# Side-chain replacements in a minibinder against a DUF309 protein

The target is a DUF309 domain-containing protein from Spirochaetia, possibly a single domain of it.

Target sequence: MPPIQLPESKLNQFVHCINAGEYYEAHEVMEEIWILNDQPRPSILQSFIQIAASLEHMKRENINGARALAMRALHDVHNVNPLNEHRWDLATFLSDFERYAAGDFKGKPPNILNITS

Starting binder sequence: MTEAERRAAELIALLAEAAEEVREHPSPKMAEETMRVLNASYDHADENGDLDLVDAAFDFELEFMKEVRRNR

A model of the two together, with the target as the first chain:
């Protein structure tokens, strides 16, 4: 399988949308990255789209949809190749989202932070 | 087949029918009915841990969002 193409500008856009609570827009940006890579299934890209969709459903107070999408996204996260990303701490975001979803989406949703060097 | 499995199959069939109708006859009224089927699908999948039903609902939701953008 070829390496995942992850344009820096689109990844930055995804991160900023997540951190701004703009989850519908975050989902659109990640879907563009997914399409660029020929829409692989299963893939970590699909999982990020589903996480953005989960957070959007929770923002709209649809917890059943949020939980369903989280369950599905997290099922694949541990079974797919991780992104080779050195600037943004996506691994910590995934772990924080897993805990957020397990706690029924209480409190503030997780942010994506820079990797501390 | 369990009752939960029978309902999941019914919801998948309804999602497929809704996808065809949205593509052929998009309208605000169709969008409302479509969202009802989508929400019922997520509710059932959440209640039963049904990953296949989540995928069906998610794929339908992505297709629906594309049709909305295309018509704007």
């Amino acid at each position: 399988m070829p390496p995942i193409q992850l344009p820096e500008s689109k990844l930055n856009q995804f991160v900023h949308c997540i951190n701004a609570g703009e989850y519908y827009e975050a989902h659109e940006v990640m879907e563009e990255i997914w399409i660029l890579n020929d829409q692989p299934r299963p893939s970590i890209l699909q999982s990020f789209i589903q996480i953005a969709a989960s957070l959007e459903h929770m923002k709209r107070e649809n917890i059943n949809g949020a939980r369903a999408l989280a369950m599905r996204a997290l099922h694949d996260v541990h079974n797919v190749n991780p992104l080779n990303e050195h600037r943004w701490d996506l691994a910590t975001f995934l772990s924080d989202f897993e805990r957020y979803a397990a706690g029924d989406f209480k409190g503030k949703p997780p942010n994506i932070l820079n990797i501390t060097s | 087949m369990t009752e939960a499995e029978r309902r999941a199959a019914e919801l998948i069939a309804l999602l497929a029918e809704a996808a065809e109708e949205v593509r052929e006859h998009p309208s605000p009224k169709m969008a409302e009915e479509t969202m009802r089927v989508l929400n019922a699908s997520y509710d059932h999948a959440d209640e039963n841990g049904d990953l296949d039903l989540v995928d069906a609902a998610f794929d339908f939701e992505l297709e629906f969002m594309k049709e909305v953008r295309r018509n704007r």

All structures and changes in binding described here are computed, and none has been confirmed by measurement.

## Mutant 1

Problem: Binder Tyr42, in helix 2, rests against target His57, Gly65 and Leu69. What does p.Tyr42Ile do?

Solution: It causes a large predicted loss, and the starting design stays. The mutant cannot be placed reliably on the target, so its contacts are unknown. A short, branched side chain probably cannot cover the surface that the flat ring does.

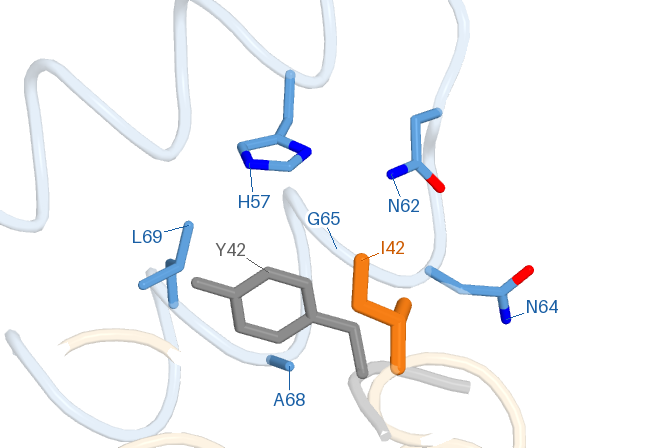
The p.Tyr42Ile replacement, overlaid on the earlier pose near target His57, Gly65 and Leu69, with the old side chain gray, the new one orange and target residues blue. Dashes in these pictures mark polar contacts in a single prediction; the discussion ignores those that don't recur across predictions.

## Mutant 2

Problem: Binder loop residue Asp50 grazes target Met71, while Phe58 in helix 3 lies against target Ile49, Gln50, Ala53 and Leu69. How does p.Asp50Glu with p.Phe58Ile fare?

Solution: The pair is computed to be strongly unfavorable and is dropped. No dependable binding arrangement emerges. Removing the ring from a largely nonpolar patch is a plausible cause, although the loop change may contribute.

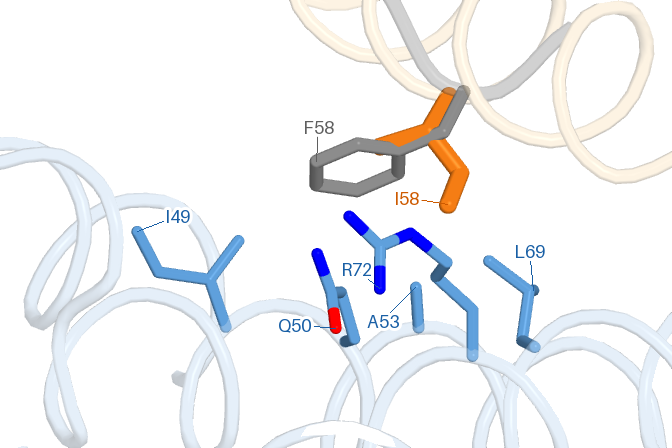
The p.Phe58Ile replacement among target Ile49, Gln50, Ala53 and Leu69.

## Mutant 3

Problem: In binder helix 3, Val54 touches target Ala68, Leu69 and Arg72, and Lys66 forms a salt bridge with target Glu31. What follows from p.Val54Thr and p.Lys66Arg?

Solution: The modelled interaction gets stronger, making this the best design so far. Both new residues keep the same partners, so the contacts do not explain the gain or show which replacement matters. Threonine preserves valine's branched shape and arginine preserves lysine's charge, which may be why both fit.

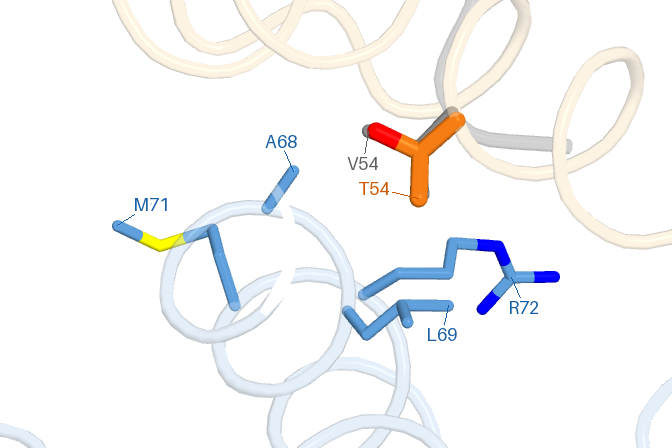
The p.Val54Thr replacement beside target Ala68, Leu69, Met71 and Arg72.

## Mutant 4

Problem: Binder Thr54 meets target Ala68, Leu69 and Arg72. One turn along, Phe58 now meets target Ile49, Gln50 and Leu69. What is expected of p.Thr54Ser with p.Phe58Leu?

Solution: They are expected to hurt badly, and neither is kept. The binder's position becomes uncertain. Serine lacks threonine's methyl group and leucine is smaller than phenylalanine, so together they may leave the surface around target Leu69 poorly filled.

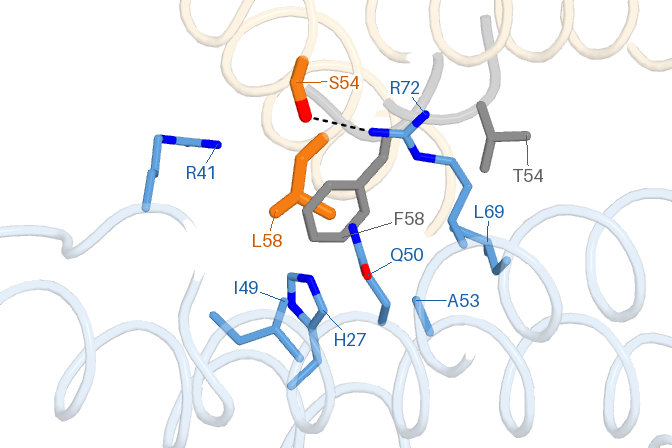
The p.Thr54Ser and p.Phe58Leu replacements near target Ile49, Gln50, Leu69 and Arg72.

## Mutant 5

Problem: In binder helix 3, Leu51 sits against target Met71, Arg72 and His75, and Phe58 against target Ile49, Gln50 and Leu69. What happens with p.Leu51Met and p.Phe58Pro?

Solution: A large predicted loss rules out the pair, and no trustworthy complex is obtained. Proline removes the ring and lacks the backbone hydrogen bond donor that a helix uses. That makes it the likelier cause, though methionine is not tested alone.

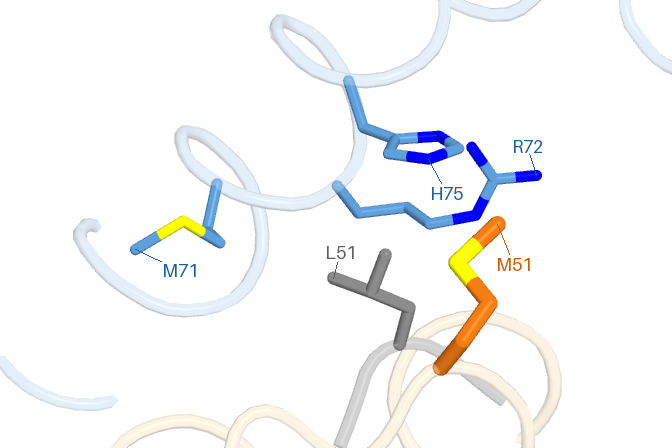
The p.Leu51Met replacement, overlaid on the earlier pose beside target Met71, Arg72 and His75.

## Mutant 6

Problem: Binder Met65, late in helix 3, leans on target Tyr24. How does p.Met65Asn compare with the best design so far?

Solution: It is computed to be favorable and is carried forward. Asn65 still touches target Tyr24. Its shorter side chain may be easier to accommodate, but the unchanged contact leaves the reason open.

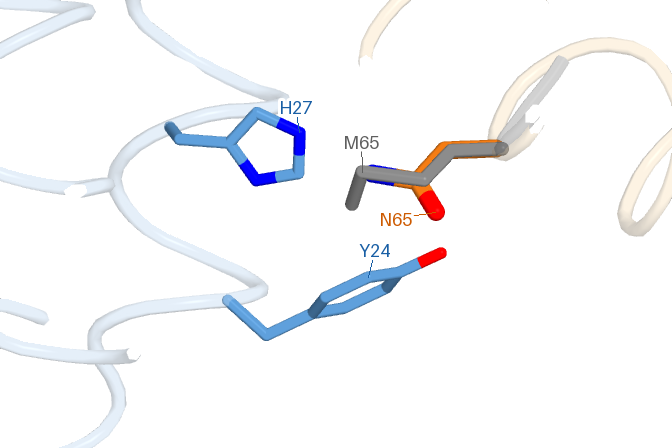
The p.Met65Asn replacement next to target Tyr24 and His27.

## Mutant 7

Problem: Binder Asp46, in helix 2, hydrogen-bonds to target Asn64 and forms a salt bridge with target Arg67. Binder Asp59, in helix 3, pairs with target Arg41. What do p.Asp46Gln and p.Asp59Ala do?

Solution: The modelled interaction gets much weaker, so both aspartates stay. Gln46 merely rests against target Arg67 and Ala68, and Ala59 has no lasting partner. Elsewhere, binder Thr54, Asp55 and Arg69 lose their links to target Leu69, Gln50 and Glu31, respectively, while binder Phe58 reaches target Ala53 and binder Leu62 reaches target His27. Removing negative charges opposite the arginines probably drives the loss, but the share of each is unknown.

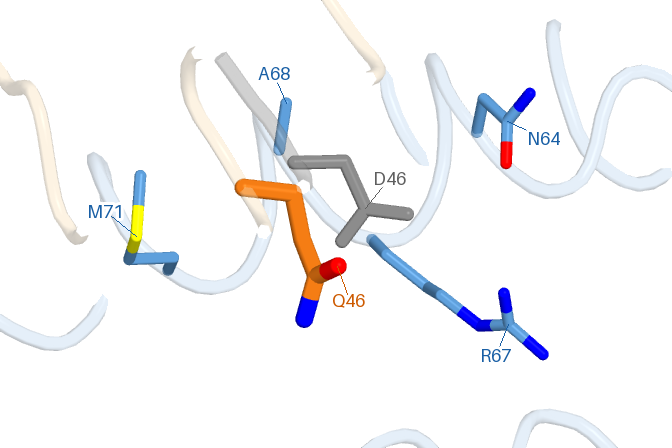
The p.Asp46Gln replacement with target Asn64, Arg67, Ala68 and Met71.

## Mutant 8

Problem: In binder helix 3, Glu61 touches and hydrogen-bonds to target His57, while Leu62 only brushes target His27, Glu31, Trp34 and Ile49. What is the effect of p.Glu61Ser with p.Leu62His?

Solution: The combination is computed to be highly unfavorable and is discarded. Its contacts cannot be assigned with confidence. Serine may be too short to reach target His57, and histidine may suit the partly nonpolar surroundings less well than leucine.

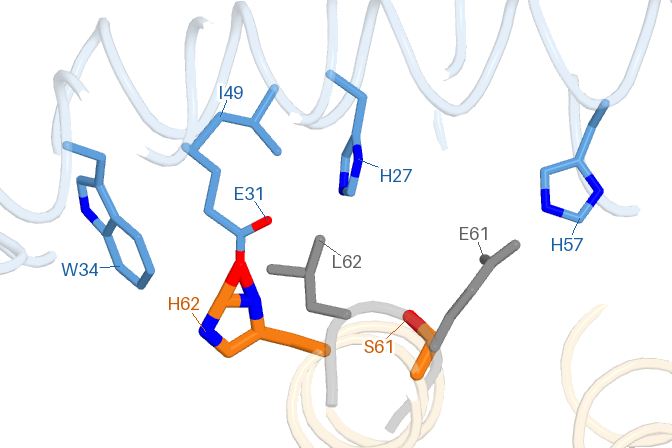
The p.Glu61Ser and p.Leu62His replacements with target His27, Glu31, Trp34, Ile49 and His57.

## Mutant 9

Problem: Binder Arg66 makes a salt bridge with target Glu31. What does p.Arg66Ala change?

Solution: Predicted binding is about the same, and Arg66 stays. Alanine makes no persistent target contact, so this bridge appears dispensable. Charge pairs can contribute little when water solvates the separated partners nearly as well.

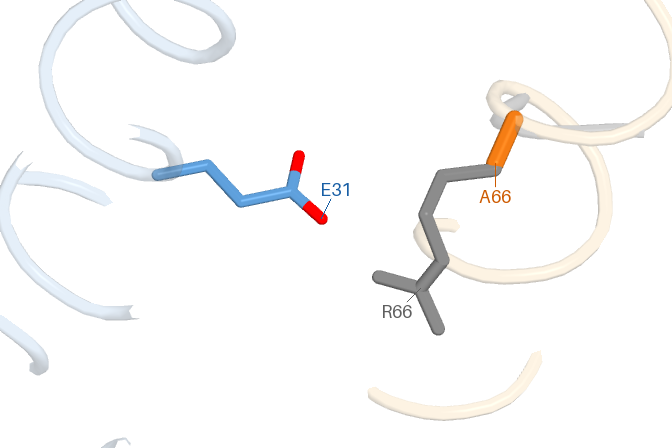
The p.Arg66Ala replacement opposite target Glu31.

## Mutant 10

Problem: Binder Asp55, in helix 3, hydrogen-bonds to target Gln50 and lies against target Arg72 in a salt bridge. How does p.Asp55Ser fare?

Solution: It is computed to be roughly neutral and is not adopted. Ser55 loses both polar links and only skims target Arg72. Those links may do little more than repay the cost of drawing a charged group out of water.

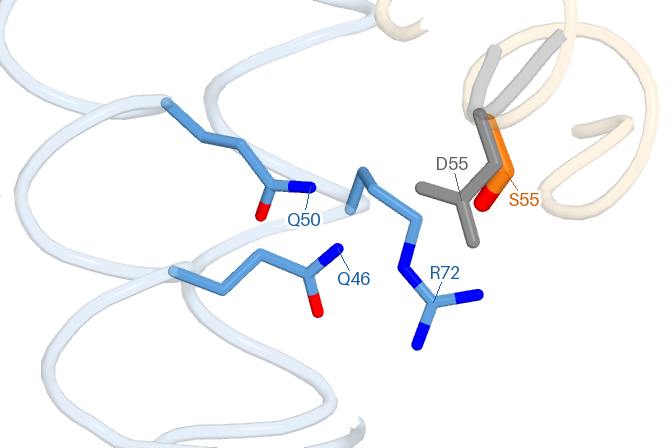
The p.Asp55Ser replacement near target Gln46, Gln50 and Arg72.

## Mutant 11

Problem: Binder Asp55 engages target Gln50 and Arg72, and binder Asn65 touches target Tyr24. What comes of p.Asp55Glu with p.Asn65Leu?

Solution: The modelled interaction holds about level, leaving the best design so far in place. The longer Glu55 keeps aspartate's partners and adds a salt bridge to target Arg41 and a hydrogen bond to target Gln46. Leu65 still meets target Tyr24, while binder Glu61 loses its packing against target His57. Either the added polar contacts are worth little or the changes offset each other.

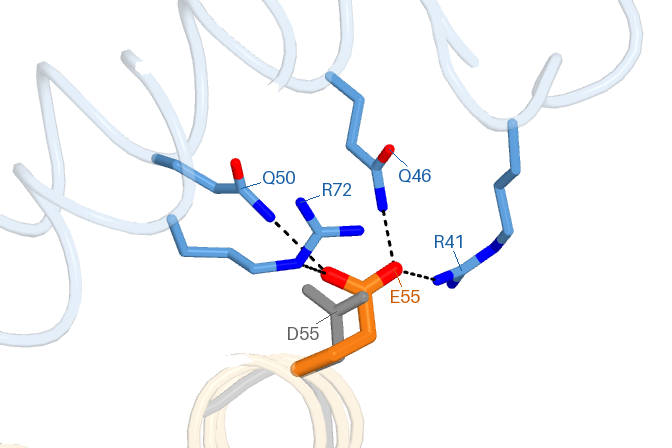
The p.Asp55Glu replacement among target Arg41, Gln46, Gln50 and Arg72.

## Mutant 12

Problem: Binder Thr54 contacts target Ala68, Leu69 and Arg72, and its neighbor Asp55 contacts target Gln50 and Arg72. What if p.Thr54Ile accompanies p.Asp55Glu?

Solution: There is no clear predicted gain or loss, and neither is retained. Ile54 keeps threonine's partners, and binder Tyr42 gains contact with target Ala68. Glu55 again pairs with target Arg41 and Arg72 and hydrogen-bonds to target Gln46 and Gln50. Position 54 seems to accept side chains branched near the backbone, and the wider polar network again brings no evident benefit.

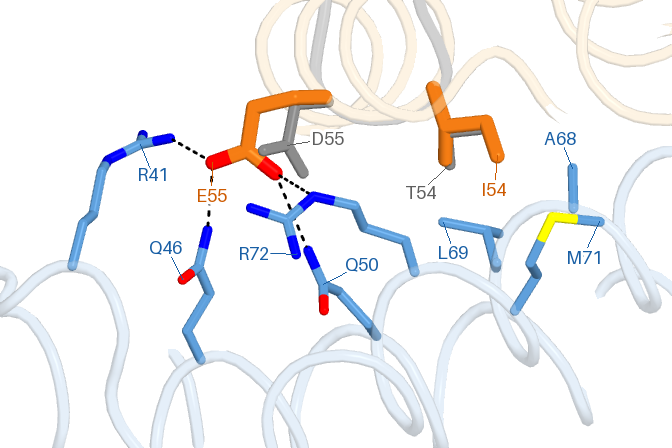
The p.Thr54Ile and p.Asp55Glu replacements with target Arg41, Gln46, Gln50, Ala68, Leu69 and Arg72.

## Mutant 13

Problem: Binder Tyr42 covers target His57, Gly65 and Leu69, and binder Leu51 covers target Met71, Arg72 and His75. What do p.Tyr42Phe and p.Leu51Ile do together?

Solution: They are expected to make little difference and are not carried forward. Both keep the same partners, although binder Glu61 no longer lies closely against target His57. Set beside mutant 1, this suggests that the ring at position 42 matters more than its hydroxyl.

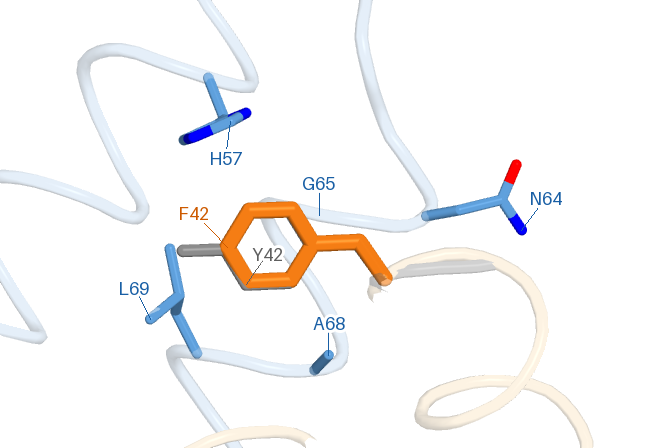
The p.Tyr42Phe replacement beside target His57, Gly65 and Leu69.

## Mutant 14

Problem: Binder Glu61 hydrogen-bonds to target His57, and binder Arg66 pairs with target Glu31. What results from p.Glu61Val and p.Arg66Gly?

Solution: The predicted loss is large, and the pair is set aside. No reliable bound position is found. Since alanine is tolerated at position 66, the missing salt bridge is an unlikely explanation. Valine's inability to hydrogen-bond to target His57, glycine's tendency to loosen a helix, or both could be responsible.

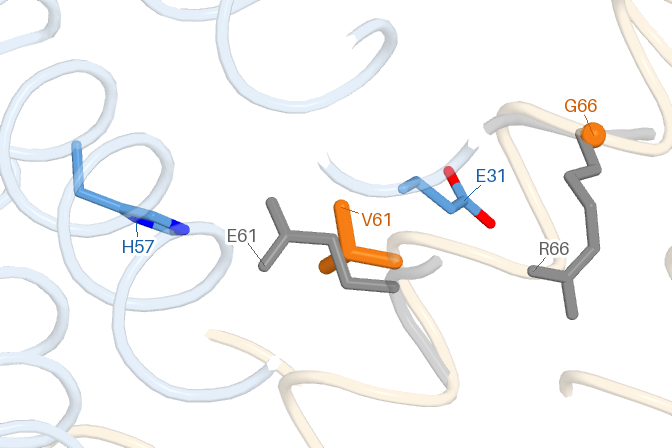
The p.Glu61Val and p.Arg66Gly replacements, overlaid on the earlier pose with target Glu31 and His57.

## Mutant 15

Problem: Binder Ala31, in a loop, and Thr34, in helix 2, have no sustained contact with the target. How does p.Ala31Ser with p.Thr34Ser fare?

Solution: The pair gives a predicted gain and becomes the best design so far. Neither serine steadily touches the target, so contacts do not explain the result. An effect on the binder's own shape near the start of helix 2 is possible.

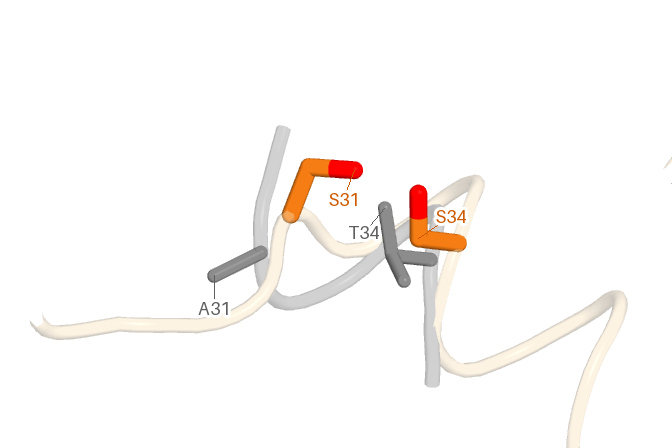
The p.Ala31Ser and p.Thr34Ser replacements, with no target residue near enough to be drawn.

## Mutant 16

Problem: Binder Tyr42 lies on target His57, Gly65 and Leu69, and binder Leu51 on target Met71, Arg72 and His75. What is expected of p.Tyr42Asp with p.Leu51Tyr?

Solution: They are expected to hurt greatly, and both are rejected. How this mutant would sit on the target is unclear. Aspartate puts a small charged group where a ring seems to be needed, and tyrosine may crowd position 51.

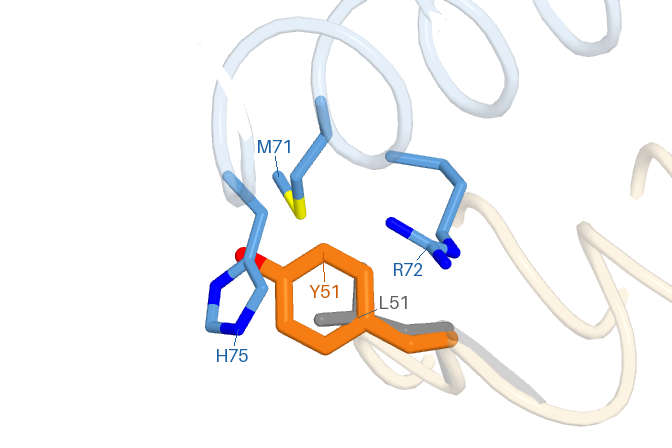
The p.Leu51Tyr replacement, overlaid on the earlier pose near target Met71, Arg72 and His75.

## Mutant 17

Problem: Binder loop residue Gly49 lightly contacts target Met71, and binder Asp55 bonds with target Gln50 and Arg72. What follows from p.Gly49Glu and p.Asp55Ile?

Solution: The modelled interaction gets far weaker, and neither replacement is kept. No convincing complex emerges. Serine is tolerated at position 55, so losing aspartate's bonds is probably not the whole cause. The loop may need glycine's backbone freedom, or isoleucine may fit poorly among polar neighbors.

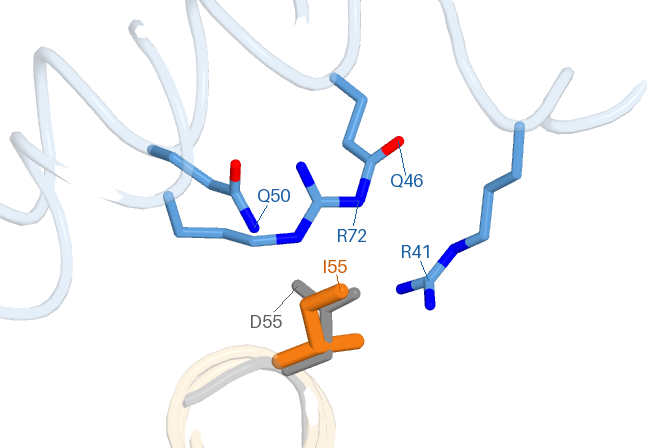
The p.Asp55Ile replacement, overlaid on the earlier pose among target Arg41, Gln46, Gln50 and Arg72.

## The final design

The overall best is mutant 15, which carries p.Ala31Ser, p.Thr34Ser, p.Val54Thr, p.Met65Asn and p.Lys66Arg. It is computed to be far more favorable than the start, and its interface is predicted with confidence.

Final binder sequence: MTEAERRAAELIALLAEAAEEVREHPSPKMSEESMRVLNASYDHADENGDLDLTDAAFDFELEFNREVRRNR

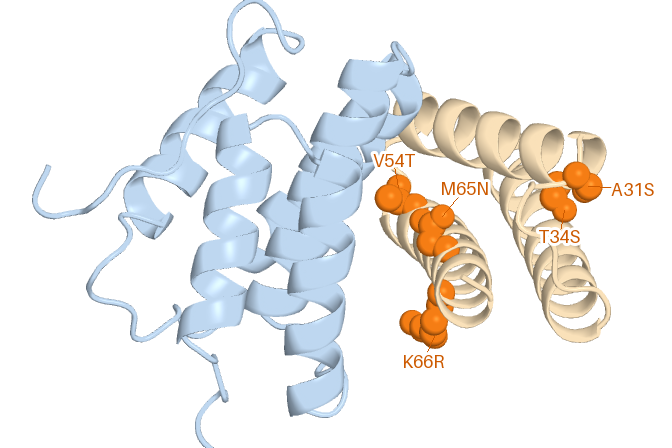
The whole final complex, with the target pale blue, the binder pale orange and side chains that differ from the start as orange spheres.

## What this target wants from a binder

The predictions favor aromatic rings at binder positions 42 and 58, both touching target Leu69: tyrosine or phenylalanine at 42, and phenylalanine at 58, although the latter is only ever replaced alongside another residue. Nearby, they favor leucine or isoleucine at 51 and a branched side chain such as threonine or isoleucine at 54.

Around this core, paired replacements support keeping binder Asp46 and Asp59 opposite target Arg67 and Arg41, and binder Glu61 at target His57. In the final model, binder Leu62 rests on target Trp34, and the favored Asn65 touches target Tyr24 and hydrogen-bonds to target His27. The binder's own Arg69 and Arg72 pair with target Glu28, but their importance is untested. The salt bridges from binder positions 55 and 66 appear optional, while serines at 31 and 34 are jointly expected to help from outside the interface.

The predictions argue against removing either ring, neutralizing positions 46 and 59 together, or counting on extra polar contacts for a gain. With less certainty, they also disfavor proline or glycine within helix 3, a bulky ring at 51, and glutamate at 49 combined with isoleucine at 55.